User: The target is a HEAT repeat domain-containing protein from Aeromonas.

Target sequence: MMNNEQKLIHHLLAGVKDPRSDVKAAALIAIGESGMIDEDLFIAALEDGVKDPRADVKAAAHAGMGRMLRNSNRQ

Starting antibody Fv, numbered sequentially along each chain: VH: EVQLQESGPSLVKPSQTLSLTCSVTGDIDDVYQWSWIRKFPGNKLEYMGYISLEEITYYHPSLKSRISITRDTSKNQHYLQLSSVTTEDTATYYCANDGFRYWGEGTLVTVSA VL: DIVLTQSPATLSVTPGDSVSLSCRASQSVKQDFHWYQQKSHESPRLLIKYATVLESGIPSRFSGSGSGTDFTLSINSVETEDFGMYFCQQVHTETVTFGGGTKLEIK

In silico complex, binder last:
Amino acid sequence: MMNNEQKLIHHLLAGVKDPRSDVKAAALIAIGESGMIDEDLFIAALEDGVKDPRADVKAAAHAGMGRMLRNSNRQ
Amino acid sequence: EVQLQESGPSLVKPSQTLSLTCSVTGDIDDVYQWSWIRKFPGNKLEYMGYISLEEITYYHPSLKSRISITRDTSKNQHYLQLSSVTTEDTATYYCANDGFRYWGEGTLVTVSA
Amino acid sequence: DIVLTQSPATLSVTPGDSVSLSCRASQSVKQDFHWYQQKSHESPRLLIKYATVLESGIPSRFSGSGSGTDFTLSINSVETEDFGMYFCQQVHTETVTFGGGTKLEIK
Repeated sequence: MMNNEQKLIHHLLAGVKDPRSDVKAAALIAIGESGMIDEDLFIAALEDGVKDPRADVKAAAHAGMGRMLRNSNRQ
Repeated sequence: EVQLQESGPSLVKPSQTLSLTCSVTGDIDDVYQWSWIRKFPGNKLEYMGYISLEEITYYHPSLKSRISITRDTSKNQHYLQLSSVTTEDTATYYCANDGFRYWGEGTLVTVSA
Repeated sequence: DIVLTQSPATLSVTPGDSVSLSCRASQSVKQDFHWYQQKSHESPRLLIKYATVLESGIPSRFSGSGSGTDFTLSINSVETEDFGMYFCQQVHTETVTFGGGTKLEIK
């Protein structure tokens, strides 16, 4: 049984698999805003996003990476 | 690889409910939404809607009063119900994954008195 | 709904010819756009995803171009197995739509 954090992680990872560019871009930004830098699947999603052939998704992935670094409380 | 197979009656009478099953096998870890699409005589394709793993549904507005898409996670099956059918609902019905890479073989449903 | 208009409706060619099929969207779909082949009695087969990306297992003679509203599927040196229907699709909105198709037939 997943707790609420696990459910939210699952939903964000589903968003990066959505075929619509706007949905995937929003999910990548939200992953970054979470600051959950130790979630390997979130890092993999951001890394995959920079390889997406669509420019708006690539941009969202780069922005997500920057937001992840800012929000993770790491130095 | 994902394999999809539609099943259900091939003949439905007008005013009845068309009911189809999509059975899914293979590696579904990457599949997040399952869609139903139909192809009318004359090669017109119509997107009918989807259901997600969270059971969020979307239905084409022209069908919204008559369509229901549901799933059974324990069986890896998704179901289409289309009520109050007419002869204009005669089509080949397909299920597909969210990337539209994998399609079922399609099943012809004829609506006839 | 976003309307996809494919042209021409029918394209008659000899094997070895190179062809281009057109699809125009009624409003921008960015690159949320796919091309399919469908032969008689078969399911649609994804050829090109996201306007330009060749799907795994599809011969390199197929290519796609375009963004926004104008999209082209190109087949370099048509082979006999390429004859059939070709459909475009937009997935930019939840109301996914398809073009009316182009029939590629032997001359």

Advisor: All structures and outcomes here are computed predictions, not experimental results.

User: The first design has isoleucine in place of VH Tyr50, which grazes target Arg20, and tyrosine in place of VL Asp32, which hydrogen-bonds to target Ser21 and salt-bridges to Arg54. Stronger or weaker than the start?

Advisor: Weaker, as predicted, with no reliable pose. Losing aspartate's polar contacts may matter, though either substitution could be responsible.

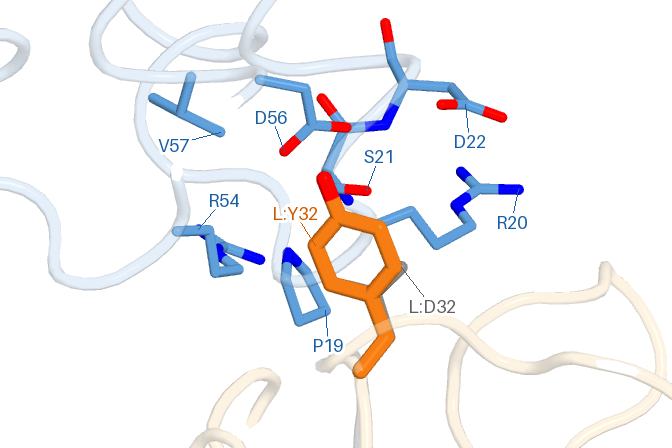
Tyrosine (orange) in place of VL Asp32 (gray), overlaid on the earlier pose near target Ser21 and Arg54 (blue). Here and below, any dashes link polar atoms that lie close in one sampled model; the description keeps to bonds found in a majority of the models.

User: Next, tyrosine replaces VH Asp30, which has no steady contact, and tryptophan replaces VL Tyr50, which rests against target Pro53 and Arg54. Favourable or unfavourable?

Advisor: Predicted to be unfavourable. The binder's placement becomes uncertain; tryptophan may be too bulky, but its effect isn't isolated.

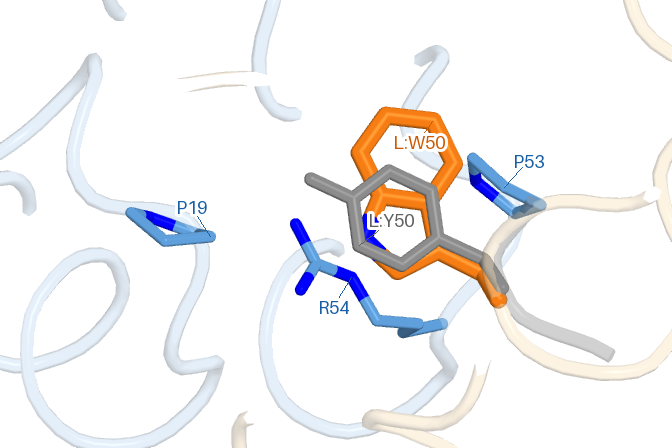
Tryptophan in place of VL Tyr50, with target Pro19, Pro53 and Arg54.

User: With only serine in place of that noncontacting VH Asp30, would binding suffer?

Advisor: Yes, modelled binding suffers, and no dependable pose emerges. The contacts don't explain why.

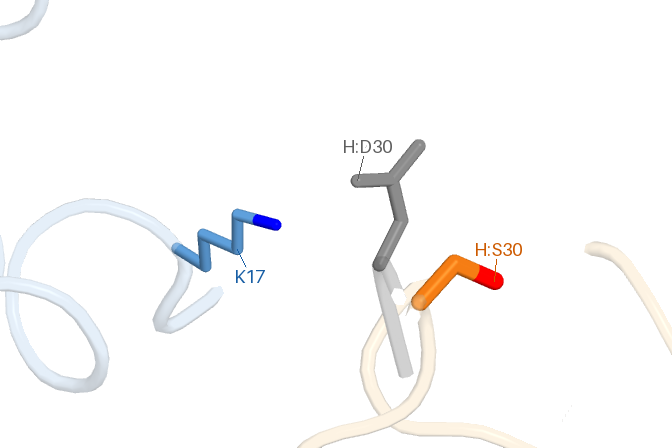
Serine in place of VH Asp30, with target Lys17.

User: Take isoleucine in place of VH Tyr50 again, beside target Arg20, with tryptophan in place of VL Asp32, the partner of target Ser21 and Arg54. Stronger or weaker?

Advisor: A weaker predicted binder, without a settled pose. Tryptophan cannot form the salt bridge, though the isoleucine remains a suspect too.

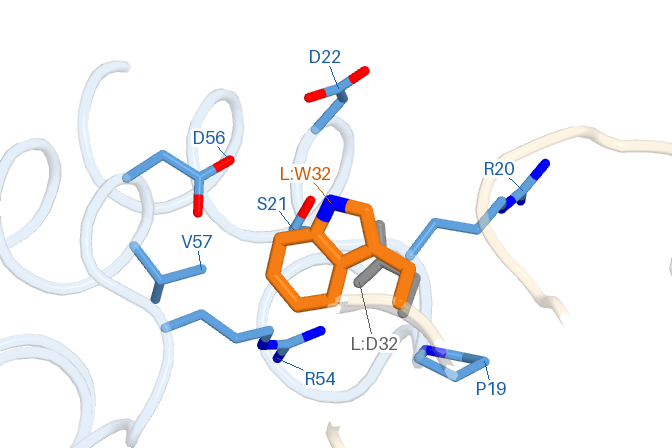
Tryptophan in place of VL Asp32, overlaid on the earlier pose near target Ser21 and Arg54.

User: How about serine in place of that same VL Asp32, and glutamate in place of VL Val91, which brushes target Pro19 and Arg20?

Advisor: Unfavourable in the prediction, and the pose is unresolved. Serine gives up a useful charge, while glutamate may suit proline's nonpolar ring poorly.

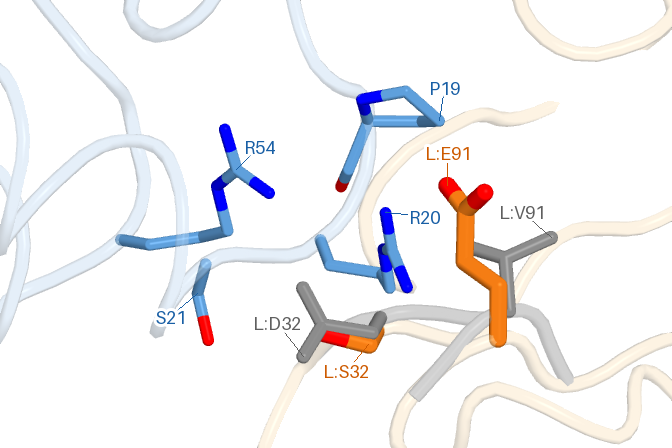
Serine in place of VL Asp32 and glutamate in place of VL Val91, overlaid near target Pro19, Arg20, Ser21 and Arg54.

User: VL Lys30 salt-bridges to target Asp22 and Asp56, and VL Tyr50 covers target Pro53 and Arg54. Would binding suffer with arginine and aspartate in their respective places?

Advisor: Yes, it is expected to, and no convincing pose appears. Arginine keeps the charge, so losing tyrosine's ring is a plausible but unproven cause.

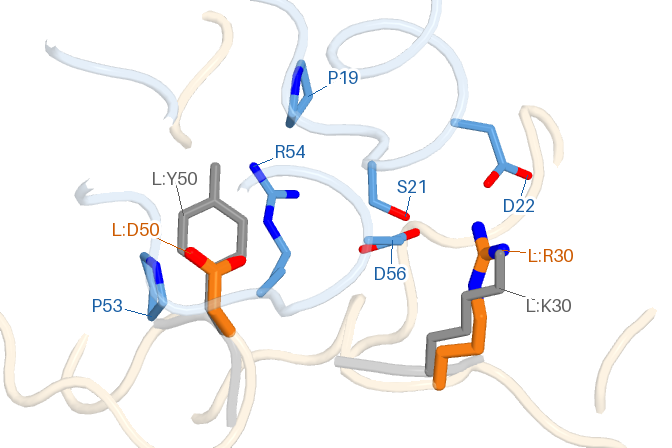
Arginine in place of VL Lys30 and aspartate in place of VL Tyr50, overlaid near target Asp22, Pro53, Arg54 and Asp56.

User: Now glutamate replaces VL Asp32, at target Ser21 and Arg54, and isoleucine replaces VL Glu94, which salt-bridges to target Arg20. Stronger or weaker?

Advisor: Computed to be weaker, with uncertain placement, so the start remains the best design so far. Glutamate's extra length or the loss of Arg20's charged partner could be responsible.

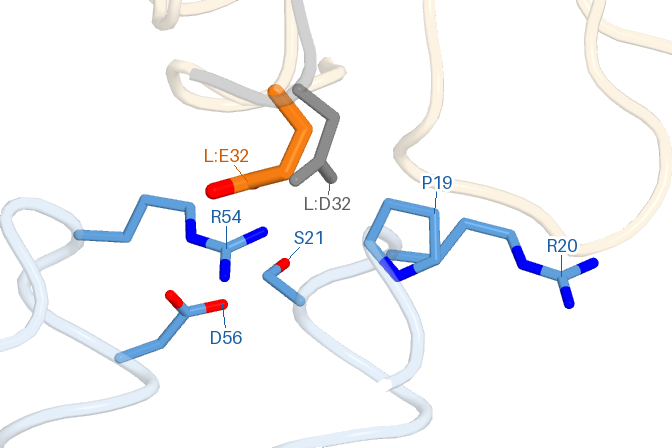
Glutamate in place of VL Asp32, with target Arg20, Ser21 and Arg54.

User: Is phenylalanine in place of VL Val91, which only skims target Pro19 and Arg20, favourable or unfavourable?

Advisor: Strongly favourable in the prediction, making this the best design so far. Phe91 packs against target Pro19, as VH Phe100 now does, and VH Leu53 reaches target His10. Aromatic rings stack well on proline, and this one probably fills space that valine leaves empty.

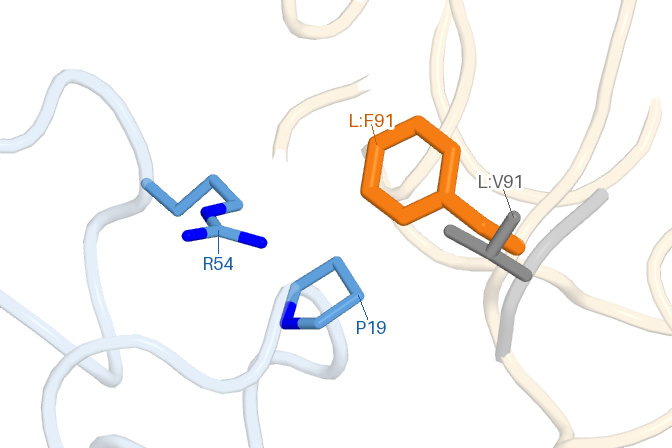
Phenylalanine in place of VL Val91, with target Pro19 and Arg54.

User: Would binding suffer with tyrosine in place of that VL Phe91, against target Pro19?

Advisor: Yes, predicted binding suffers greatly, so phenylalanine stays. Tyrosine touches target Pro19 and Arg20, while VL Glu94 stops packing against Arg20. Despite new contacts elsewhere, the added hydroxyl may crowd the site or be buried without a partner.

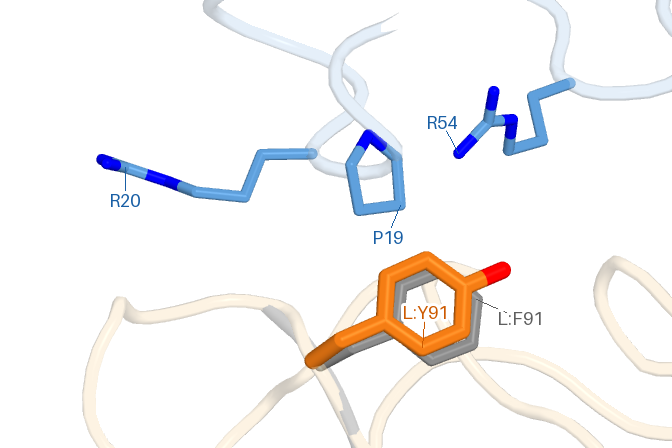
Tyrosine in place of VL Phe91, with target Pro19, Arg20 and Arg54.

User: Consider aspartate in place of VH Glu54, which hydrogen-bonds and packs with target His11, plus arginine in place of VH Asp98, which grazes target Lys17 and Pro19. Stronger or weaker?

Advisor: A stronger predicted binder, and both substitutions carry forward. Asp54 keeps the hydrogen bond. Arg98 lies against Pro19 as VH Phe100 loses that contact, though it nears the like-charged target Arg20. VH Asp30 also gains a salt bridge to Lys17. The tighter fit of a shorter acid may help, but neither substitution is isolated.

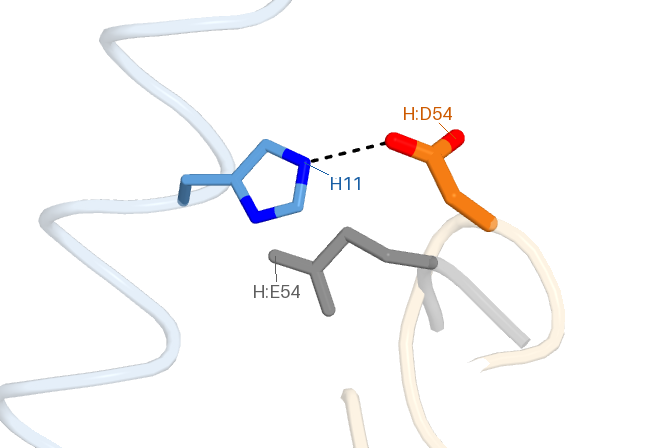
Aspartate in place of VH Glu54 by target His11, with the old binder overlaid on the new pose.

User: What about histidine in place of VH Tyr32, which lies along target Leu13, Ala14 and Lys17, with aspartate back in place of VH Arg98, at target Pro19?

Advisor: It looks neutral in the prediction, and neither is kept. His32 retains only Lys17, and Asp98 makes no steady contact. Relief of the repulsion from target Arg20 and a regained salt bridge from VL Lys30 to target Asp22 may offset the lost packing.

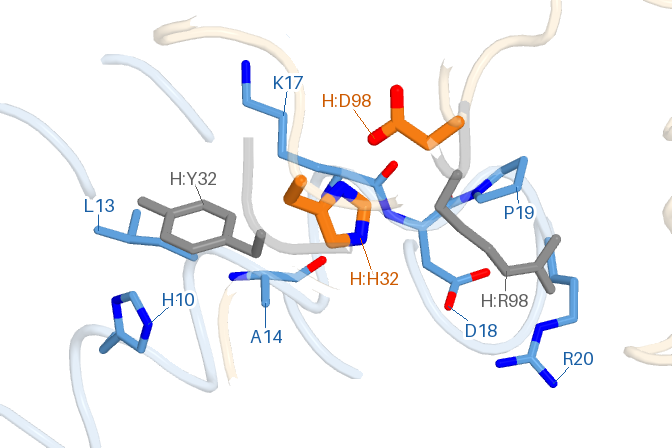
Histidine in place of VH Tyr32 and aspartate in place of VH Arg98, with target Leu13, Ala14, Lys17, Pro19 and Arg20.

User: Would binding suffer with glutamine in place of VH Asp54, hydrogen-bonded to target His11, and tyrosine in place of VL Gln31, which leans on target Arg54?

Advisor: Yes, modelled binding suffers. Tyr31 still touches Arg54, but Gln54 meets His11 without the hydrogen bond. An acid may suit that histidine better, although other contacts shift too.

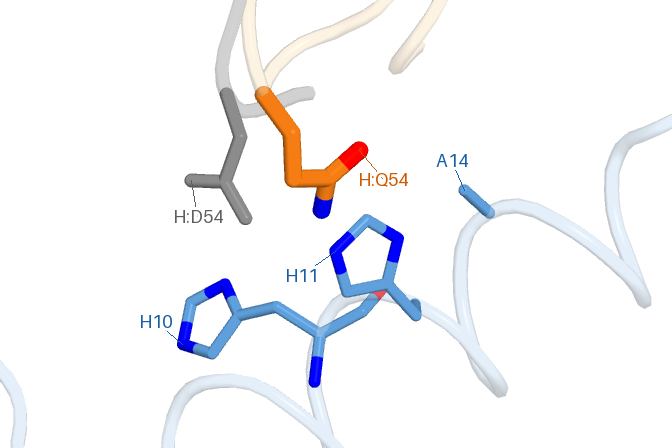
Glutamine in place of VH Asp54 near target His10, His11 and Ala14, with the old binder overlaid on the new pose.

User: Next is glycine in place of VH Gln33, lightly touching target Ala14 and Asp18, and serine in place of VL Thr93, lightly touching target Arg20. Stronger or weaker?

Advisor: Predicted to be stronger, making it the best design so far. Gly33 has no steady contact and Ser93 still grazes Arg20. However, VH Arg98 gains a salt bridge to Asp18, and VH Asp54 packs against target His11 and Ala14, while some contacts, including VH Asp30's salt bridge, disappear. The smaller residues may let neighbouring loops settle better.

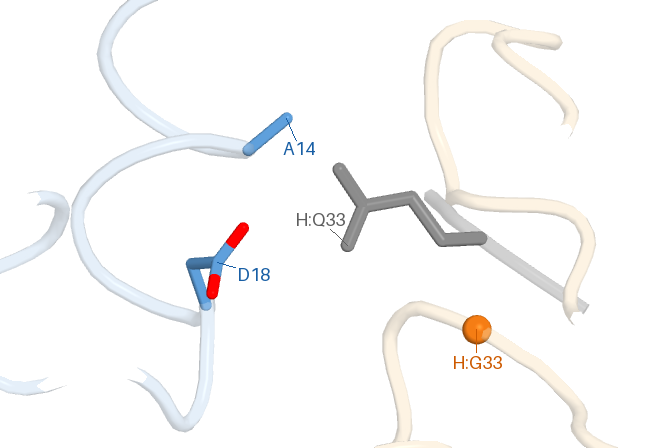
Glycine in place of VH Gln33, with target Ala14 and Asp18.

User: Suppose glutamate replaces both VL Lys30, paired with target Asp56, and VL Asp32, which holds target Arg20, Ser21 and Arg54. Favourable or unfavourable?

Advisor: Very unfavourable, as computed. Glu32 keeps the hydrogen bonds and salt bridge but loses packing, and Glu30 merely brushes Ser21. Reversing the charge beside Asp56 is a likely contributor.

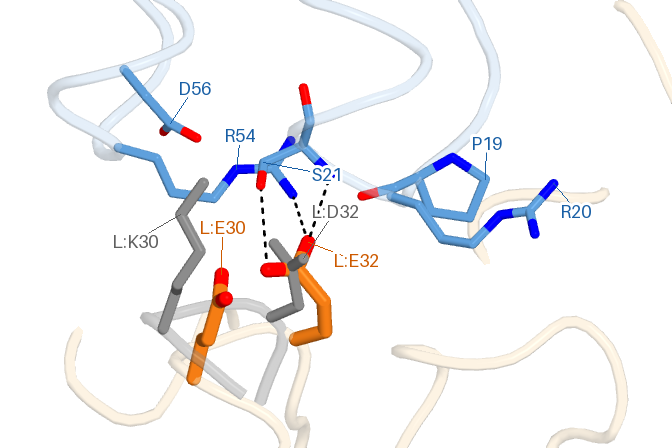
Glutamate in place of both VL Lys30 and VL Asp32, with target Arg20, Ser21, Arg54 and Asp56.

User: VH Ser52 has no steady target contact. Would binding suffer with threonine in its place?

Advisor: No, it is expected to hold steady, and serine stays. Threonine makes no steady contact either. VH Asp54 trades target His11 and Ala14 for a hydrogen bond to His10, and VL Gln31 bonds to target Ala55's backbone, apparently an even exchange.

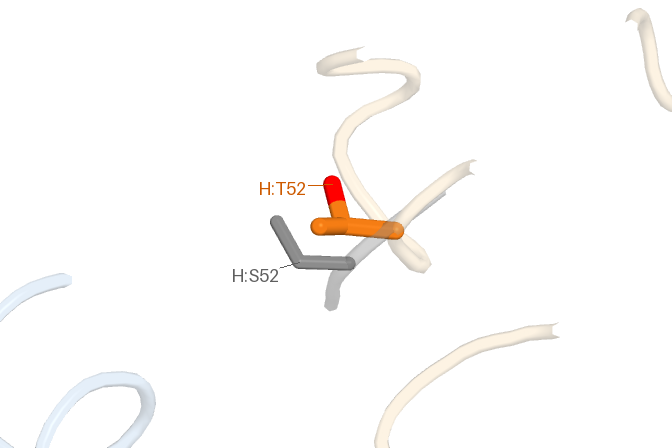
Threonine in place of VH Ser52, with no target residue close enough to show.

User: Take phenylalanine in place of VH Arg98, which engages target Asp18 and Pro19, and valine in place of VL Asp32, bound to target Ser21 and Arg54. Stronger or weaker?

Advisor: Far weaker in the prediction, with no trustworthy pose. Both substitutions remove a salt-bridging side chain, probably leaving target charges unpartnered.

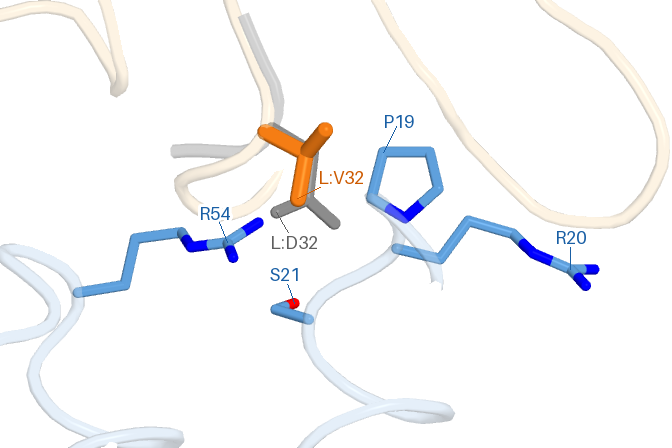
Valine in place of VL Asp32, overlaid on the earlier pose near target Arg20, Ser21 and Arg54.

User: Which design is best overall?

Advisor: The one with Gly33, Asp54 and Arg98 in VH, and Phe91 and Ser93 in VL. It is predicted to bind far better than the start, with a confidently modelled interface.

Final sequence: VH: EVQLQESGPSLVKPSQTLSLTCSVTGDIDDVYGWSWIRKFPGNKLEYMGYISLDEITYYHPSLKSRISITRDTSKNQHYLQLSSVTTEDTATYYCANRGFRYWGEGTLVTVSA VL: DIVLTQSPATLSVTPGDSVSLSCRASQSVKQDFHWYQQKSHESPRLLIKYATVLESGIPSRFSGSGSGTDFTLSINSVETEDFGMYFCQQFHSETVTFGGGTKLEIK

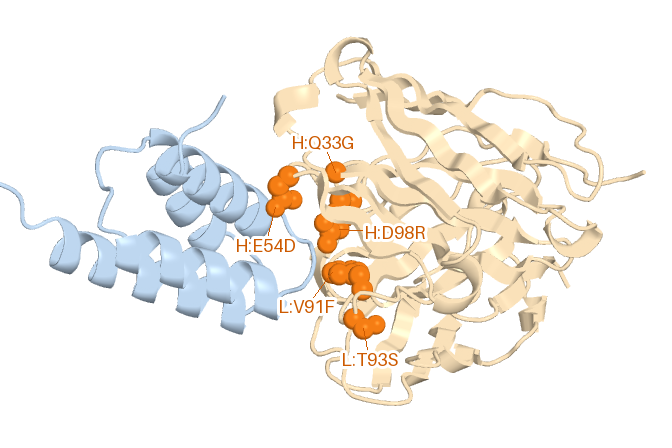
The final complex, with the target pale blue, the binder pale orange and changed side chains as orange spheres.

User: What does this target want from a binder?

Advisor: The predictions favour nonpolar packing on target Pro19, surrounded by matched charges. Phenylalanine at VL 91 is the clearest single gain. VL Asp32 holds target Ser21 and Arg54, and every design replacing it fares worse, though always alongside another substitution. VL Lys30 pairs with target Asp56, VL Glu94 with Arg20, and VH Arg98, seemingly more dispensable, with Asp18. VL Tyr50 lays a ring over target Pro53 and Arg54, while an acid at VH 54 suits target His11. Small residues at VH 33 and VL 93 are favoured as a pair.

The predictions argue against tyrosine at VL 91, serine at VH 30 in the starting design and, less certainly, reversing or removing the charges that face the target's loops.